A histidine on a β-strand of HPr, the phosphocarrier protein from Clostridia, marks the spot where the first two CDR loops of this nanobody meet their target. Every structure here is predicted, and each reported effect comes from a model's scoring of the interface rather than from measurement.

Target sequence: MVSEKVIVLNPTGLHARPAAQLIKTAAQFKSHIIISKDNQQGSAKSLIALLGLGIRQGTEITVMAEGPDEEDALSSLIELIRSGFGELKSY

Starting nanobody: QVQLQESGGGLVQPGGSLRLSCAASGSGAHLYVFGWYRQPPGKQREWVATIFSRGSTNYADSVKGRFAISRDNAKNTVYLQMNDLKPEDTAVYYCNAQRDTYNSWGQGTQVTVSS

Co-folded model of the target and the binder:
Amino acid sequence: MVSEKVIVLNPTGLHARPAAQLIKTAAQFKSHIIISKDNQQGSAKSLIALLGLGIRQGTEITVMAEGPDEEDALSSLIELIRSGFGELKSY
Amino acid sequence: QVQLQESGGGLVQPGGSLRLSCAASGSGAHLYVFGWYRQPPGKQREWVATIFSRGSTNYADSVKGRFAISRDNAKNTVYLQMNDLKPEDTAVYYCNAQRDTYNSWGQGTQVTVSS
Repeated sequence: MVSEKVIVLNPTGLHARPAAQLIKTAAQFKSHIIISKDNQQGSAKSLIALLGLGIRQGTEITVMAEGPDEEDALSSLIELIRSGFGELKSY
Repeated sequence: QVQLQESGGGLVQPGGSLRLSCAASGSGAHLYVFGWYRQPPGKQREWVATIFSRGSTNYADSVKGRFAISRDNAKNTVYLQMNDLKPEDTAVYYCNAQRDTYNSWGQGTQVTVSS
């Protein structure tokens, strides 16, 4: 199992379109991928679980991956989250 | 899909211990990530502990050092050993199983910590 903490930087957090992007990326991997926030956890492959976490801009989360492609899964999701889902200004 | 049945809840005094069990039925139960959640009276359900299919564990800060999650894949059963119980641990405890998009919950078992 590998894990990394990351701060969600984009204005809408992990709602609607960012949540859909995260799930699409997570679904490409065989590993289990769990998002942890405070006293809540949910699968990064489940829209209902992910939206239920209520992750907003500025929230620190932990991404955890366990499986045959765990390092690639973690790296890809951390990069996606840090990119801001196309919502960050590039000026 | 798996079906989950919790057991082992009850009334216990502060400082006591309980062991919760979650029996999983259905094909491929050993491939699931299991977790324990709890819902204290009048509060939202909160995460307690997770055990991955390969045995890695993760705990909420409020229970670290007191609770231990484990699994027995031969019996398709997940356990929560709860030690040094406090009144704040009073809740309905739920077992959860996840795999890809699948997500299953048990019906819950009541734990009451009171003198």

Numbering is sequential along each chain and follows no antibody scheme. The histidine is target H32, met in the starting model by binder L31, V33, F52 and S53. CDR2 also hydrogen-bonds to target E66, the framework lies against target N39 to Q41, and CDR3 reaches target S43 and K45. Each candidate is built on the running best and compared with it, beginning with this design.

## Candidate 1: F52R and Q98T

With F52R and Q98T, predicted affinity decreases sharply. Binder F52 in CDR2 normally lies across target M1, H32, I34, M64 and E66, while binder Q98 in CDR3 hydrogen-bonds to the backbone of target S43. The variant cannot be placed reliably. Arginine may be too polar for that largely apolar patch and threonine too short for the bond, but their effects cannot be separated.

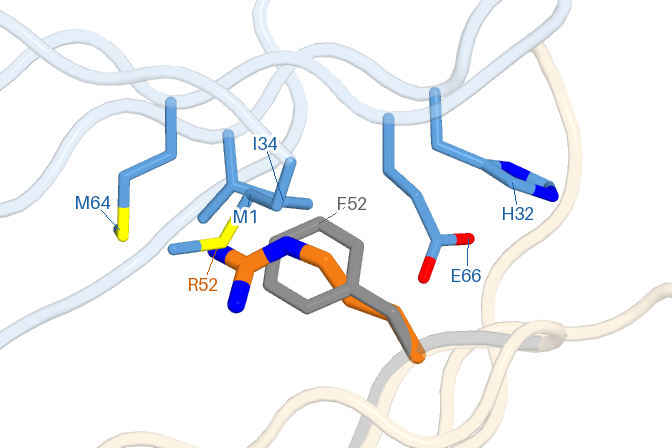
F52R, with the variant laid onto the earlier pose, showing the old side chain in gray, the new one in orange and target M1, H32, I34, M64 and E66 in blue. Here and below, any dashes link polar atoms that lie close in one sampled model; some don't hold up in repeat predictions, and the text doesn't count them.

## Candidate 2: D100Y

D100Y alone is computed to be strongly unfavorable. The CDR3 aspartate forms a salt bridge with target K45, and with tyrosine there the model finds no convincing binding mode. Loss of the charge pair is the likely cause, although the bulk of the ring could add to it.

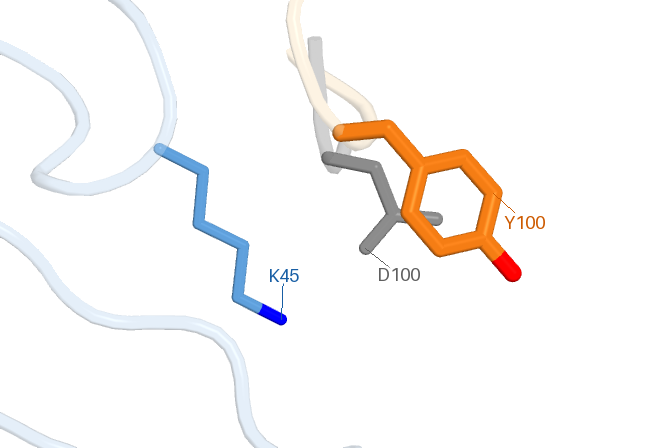
D100Y beside target K45.

## Candidate 3: F52L and S56Y

Computed binding goes down with F52L and S56Y. Binder F52 had covered the patch around target I34, with binder S56 against target M1. Now the nanobody docks differently, setting L52 on target S76 and L80, and Y56 on target F29. These are reasonable hydrophobic pairings, but they apparently do not make up for the original arrangement, and the starting design remains the running best.

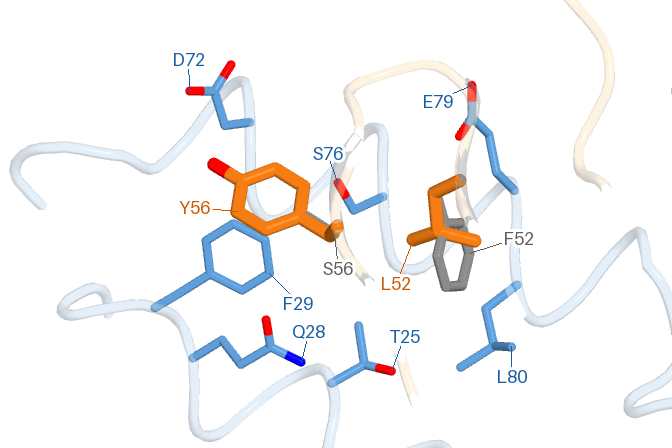
F52L and S56Y, with the old binder laid onto the new pose, near target F29, S76 and L80.

## Candidate 4: L31Q and F52H

The combination of L31Q and F52H is far inferior by the score. Binder L31 in CDR1 bonds to target H32 through its backbone, which glutamine could in principle also do. Histidine keeps a ring at binder position 52, though a smaller and more polar one that may cover target I34 and M64 poorly. With no trustworthy pose for the pair, that remains an inference.

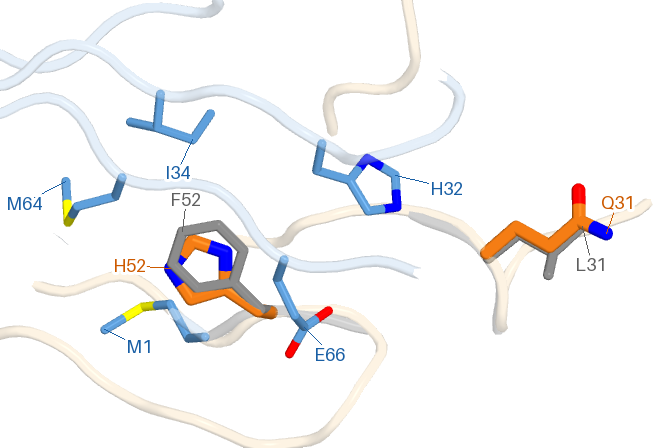
F52H and L31Q, laid onto the earlier pose, with target M1, H32, I34, M64 and E66.

## Candidate 5: S56Y and D100E

Pairing S56Y with D100E brings a large decrease in predicted affinity. The binder's serine had rested on target M1 and its aspartate had paired with target K45; the new side chains have no dependable placement. Glutamate preserves the charge, so charge at this position is not enough to protect the interface. The longer acid may be misaligned, the tyrosine may crowd CDR2, or both.

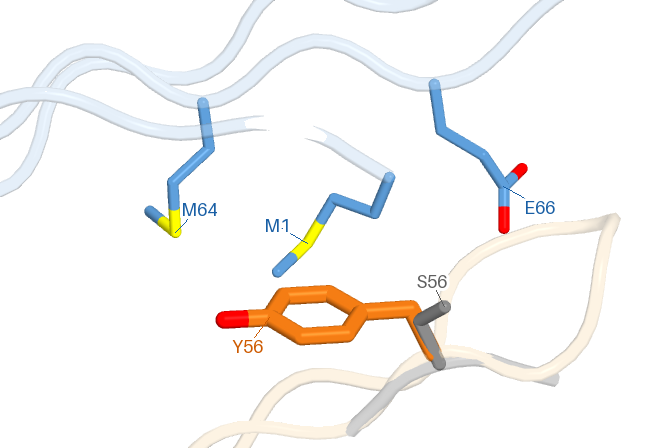
S56Y, laid onto the earlier pose, near target M1, M64 and E66.

## Candidate 6: L31H and D100G

When L31H and D100G go in together, computed binding goes down steeply. The complex is too uncertain to show whether the backbone bond from binder position 31 to target H32 survives. Glycine cannot form the salt bridge to target K45, so the result fits a need for that pairing, though added loop flexibility or the new histidine could also matter.

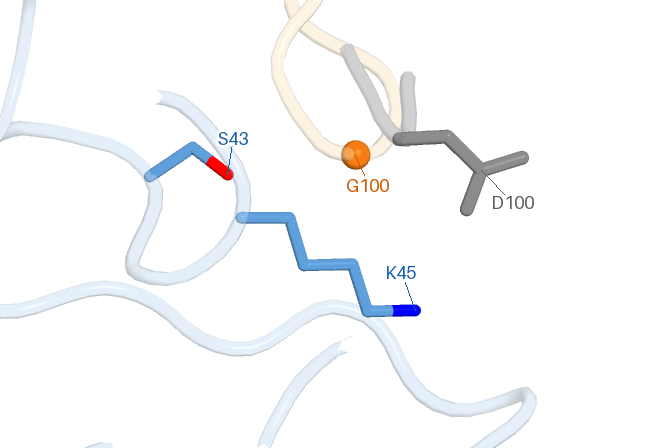
D100G, laid onto the earlier pose, with target S43 and K45.

## Candidate 7: L31G and R99N

L31G with R99N is computed to be highly unfavorable. Both binder residues sit by target H32, L31 making its backbone bond and R99 in CDR3 only grazing it. No clear pose emerges afterward, and these modest contacts do not readily explain so large a loss. Glycine may loosen CDR1, which would matter even for a bond made by the main chain.

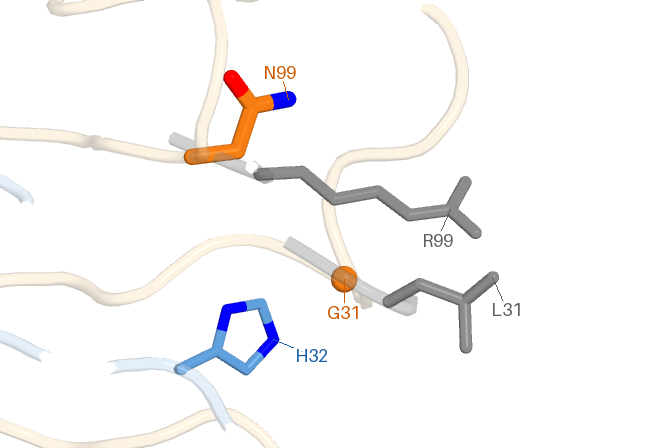
L31G and R99N around target H32.

## Candidate 8: T101N

T101N leaves predicted affinity essentially unchanged. Binder T101 in CDR3 just brushes target K45, and asparagine makes similarly faint contact with target K45 and S46. Elsewhere, binder N58 loses its packing against target M64. Exchanging one neutral polar side chain for another seems to matter little here, and the substitution is not kept.

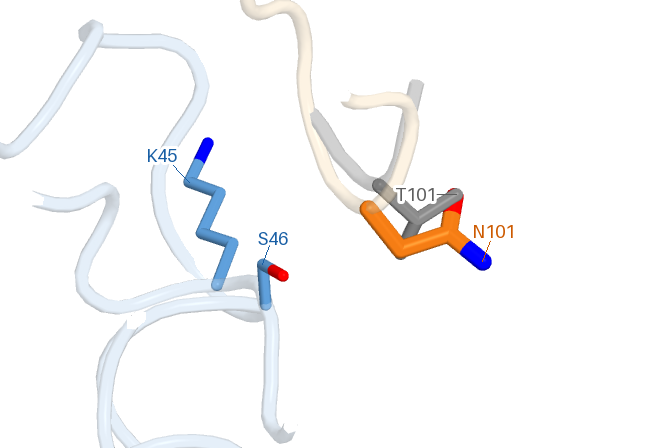
T101N next to target K45 and S46.

## Candidate 9: S53I and S56I

Predicted affinity decreases greatly with S53I and S56I. Binder S53 hydrogen-bonds to target H32 and E66 through its hydroxyl and to E66 through its backbone, while binder S56 touches target M1. The variant has no well-defined docking. Isoleucine lacks the hydroxyl, and two branched apolar side chains probably fit badly in a loop drawn close to a carboxylate.

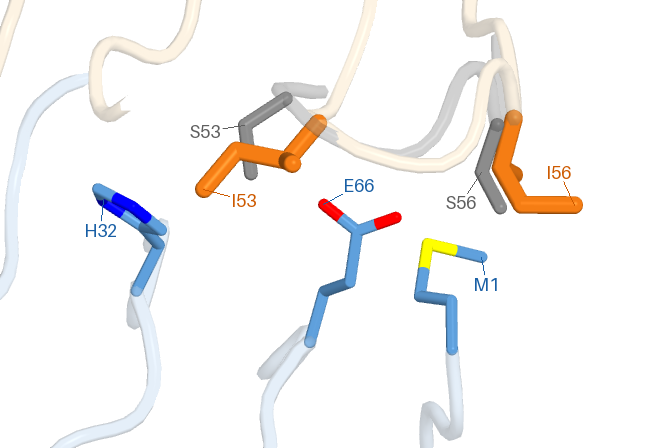
S53I and S56I with target M1, H32 and E66.

## Candidate 10: S56F and R99Y

By the score, S56F plus R99Y is markedly inferior. Aromatic rings replace the binder serine against target M1 and the arginine at the fringe of target H32, and the model no longer settles on a complex. Every candidate that enlarges binder position 56 has lost ground, which suggests limited room, but each carries a second substitution.

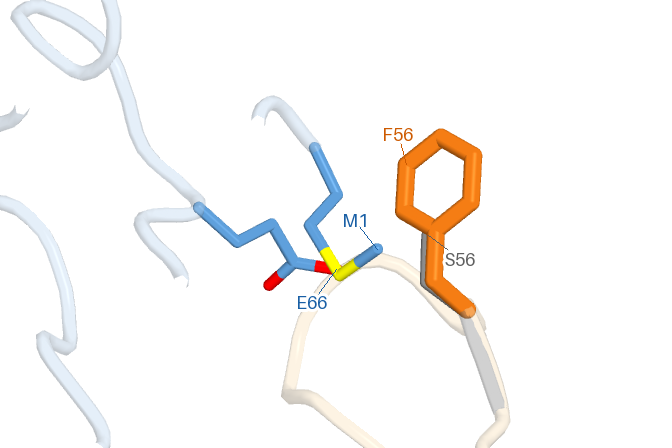
S56F, laid onto the earlier pose, beside target M1 and E66.

## Candidate 11: S53G and R54M

S53G and R54M are computed to be unfavorable together. Glycine removes the binder hydroxyl that links target H32 and E66. Methionine replaces an arginine that lies along target E66 and G67 and bonds to E66 through its backbone. The new pose is uncertain, but losing both a donor and a positive charge near the glutamate plausibly weakens the hold of CDR2.

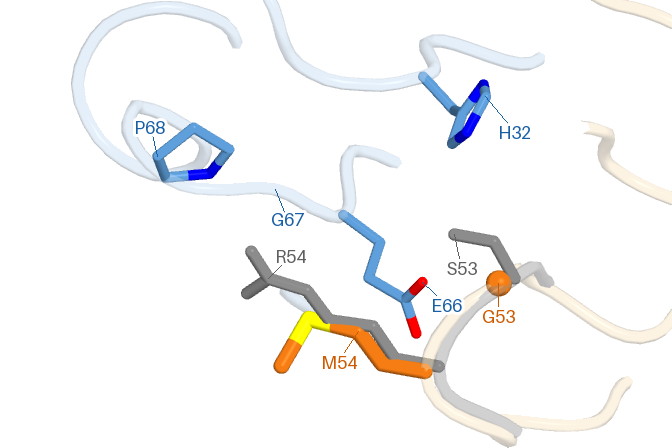
R54M and S53G with target H32, E66, G67 and P68.

## Candidate 12: R54N

On its own, R54N sends computed binding far down. Asparagine could still offer a backbone bond to target E66, yet the variant has no credible placement. The arginine side chain therefore seems important in itself, perhaps for its long surface against target E66 and G67, perhaps for its charge. The starting design is still the running best.

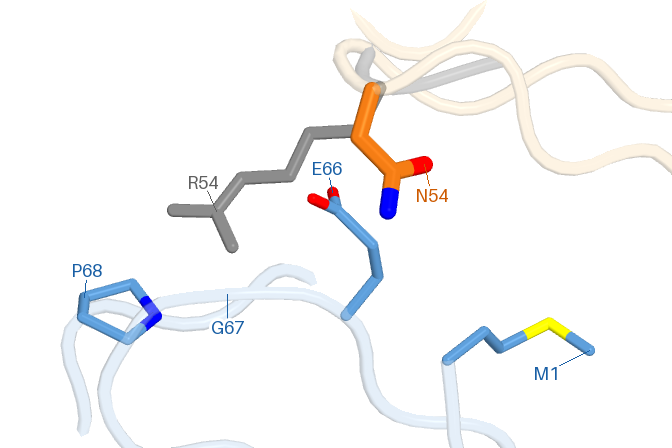
R54N near target M1, E66, G67 and P68.

## Candidate 13: T101D

With T101D, predicted affinity increases greatly. Where threonine only skimmed target K45, aspartate sits against target S46. Asparagine, nearly the same shape, made no real difference at this position, which points to the negative charge. A second acid beside binder D100 may complement the nearby target K45, although D101 shows no salt bridge of its own. This candidate becomes the running best.

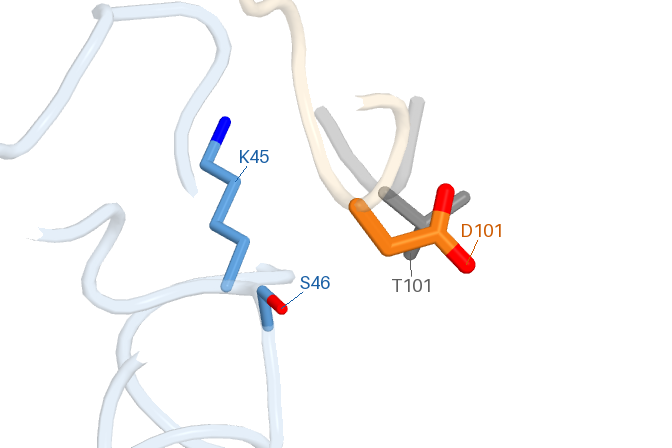
T101D next to target K45 and S46.

## Candidate 14: T57V and N58T

Adding T57V and N58T is computed to be favorable. Binder position 57 in CDR2 makes no consistent target contact with either side chain. At binder position 58, asparagine's hydrogen bond to target Q41 is given up, and threonine rests on target M1 as well as M64. Its methyl group may suit the two methionines, though valine could also help by stabilizing the binder's strand. Both substitutions join T101D in the running best.

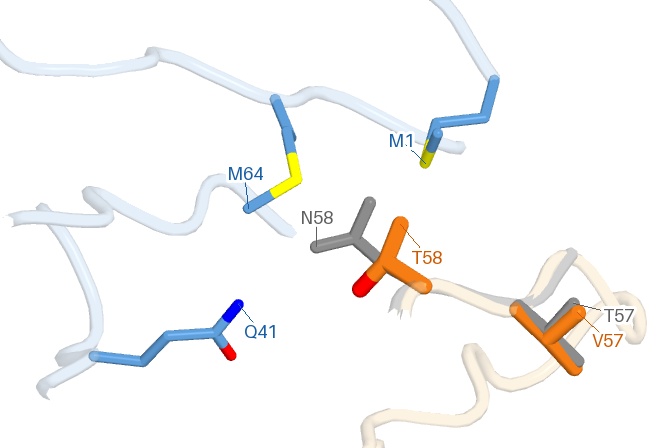
N58T and T57V with target M1, Q41 and M64.

## Candidate 15: F52Y and Q98L

Computed binding goes down heavily with F52Y and Q98L. In the running best, binder F52 contacts target M1, H32, I34 and E66, and binder Q98 still bonds to the backbone of target S43. The variant yields no reliable complex. Leucine cannot make that side-chain bond, and tyrosine brings a hydroxyl toward a mostly apolar patch, so either could be responsible. Neither is kept.

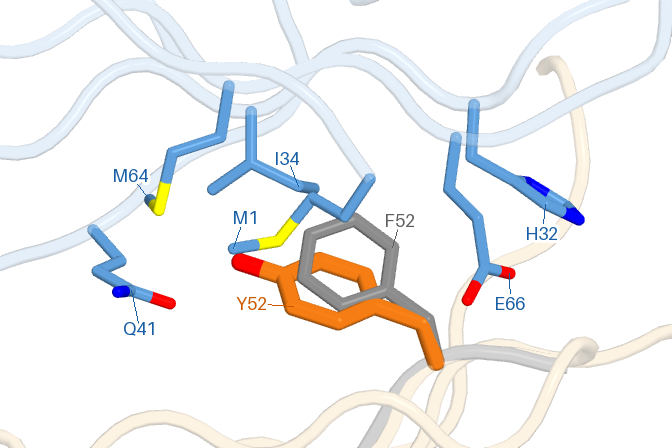
F52Y, laid onto the earlier pose, among target M1, H32, I34, Q41, M64 and E66.

## Candidate 16: L31D and N103E

The candidate carrying L31D and N103E is superior by the score. Binder D31 keeps the backbone bond to target H32 that leucine made, and binder position 103 in CDR3 has no persistent target contact before or after. The contacts do not explain the gain. Both substitutions add negative charge, so a longer-range electrostatic effect is possible. They are carried forward together in the new running best.

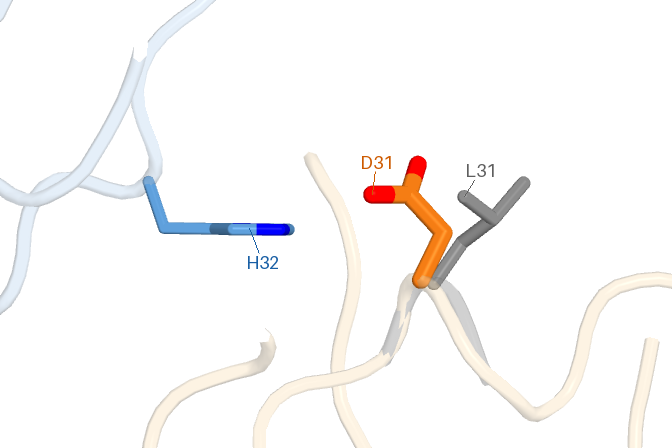
L31D beside target H32.

## Candidate 17: F52Y and G55D

F52Y with G55D produces a steep decrease in predicted affinity. Binder Y52 still lies on target M1, I34 and E66 but loses the contact phenylalanine had with target H32. Binder D55, like the glycine before it, hardly reaches target E66. Nearby, binder S53 loses its backbone bond to that glutamate, and binder S56 loses the backbone and side-chain bonds it makes to it in the running best. Aspartate may repel the glutamate or distort a turn that needs glycine, or tyrosine may displace the loop. The pair is dropped.

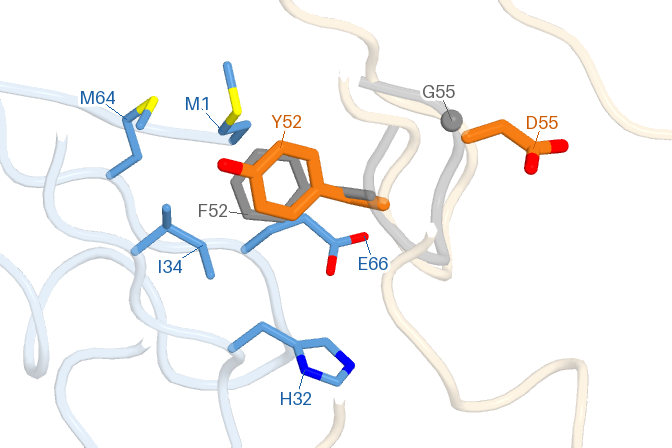
F52Y and G55D with target M1, H32, I34, M64 and E66.

## The resulting design

The best design overall is candidate 16, which carries L31D, T57V, N58T, T101D and N103E. Its predicted affinity is far above that of the starting nanobody, and its interface is modelled with confidence.

Final sequence: QVQLQESGGGLVQPGGSLRLSCAASGSGAHDYVFGWYRQPPGKQREWVATIFSRGSVTYADSVKGRFAISRDNAKNTVYLQMNDLKPEDTAVYYCNAQRDDYESWGQGTQVTVSS

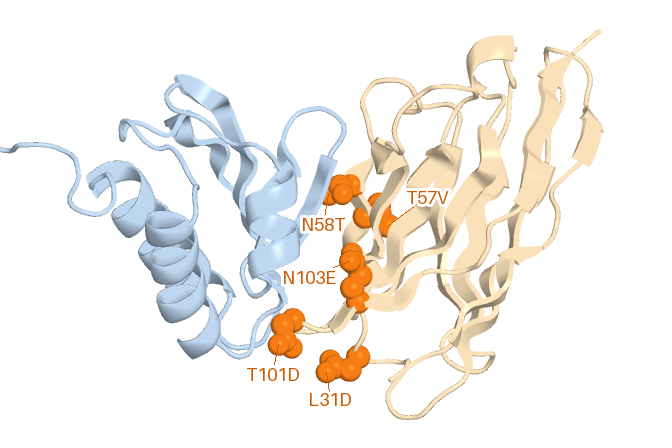
The whole final complex, with the target pale blue, the binder pale orange and the side chains that differ from the start as orange spheres.

## What this target wants

The predictions favor a closely fitted CDR2 around target H32 and E66. Binder F52 supplies an apolar ring over target M1, H32 and I34, the small binder serines S53 and S56 supply hydrogen bonds, and binder R54 runs along target E66 to P68. Threonine at binder position 58, tested together with V57, suits the target's methionines. Binder V33 rests on target H32, and binder W47 and T50 hold the stretch around target Q41, although these three were never varied.

In CDR3, the predictions favor aspartates at both 100 and 101, facing target K45 and S46, with binder Q98 bonding to the backbone of target S43. Binder position 31 makes its contact through the backbone and accepts aspartate, at least alongside N103E.

The clearest substitutions to avoid are D100Y and R54N, each computed to be very costly alone. Replacing binder F52, S53 or Q98, enlarging S56, or putting an acid at 55 is also disfavored, though only ever in paired substitutions. In these models, added negative charge is best placed near the target's K45, while the loop around its E66 keeps its phenylalanine, serines, glycine and arginine.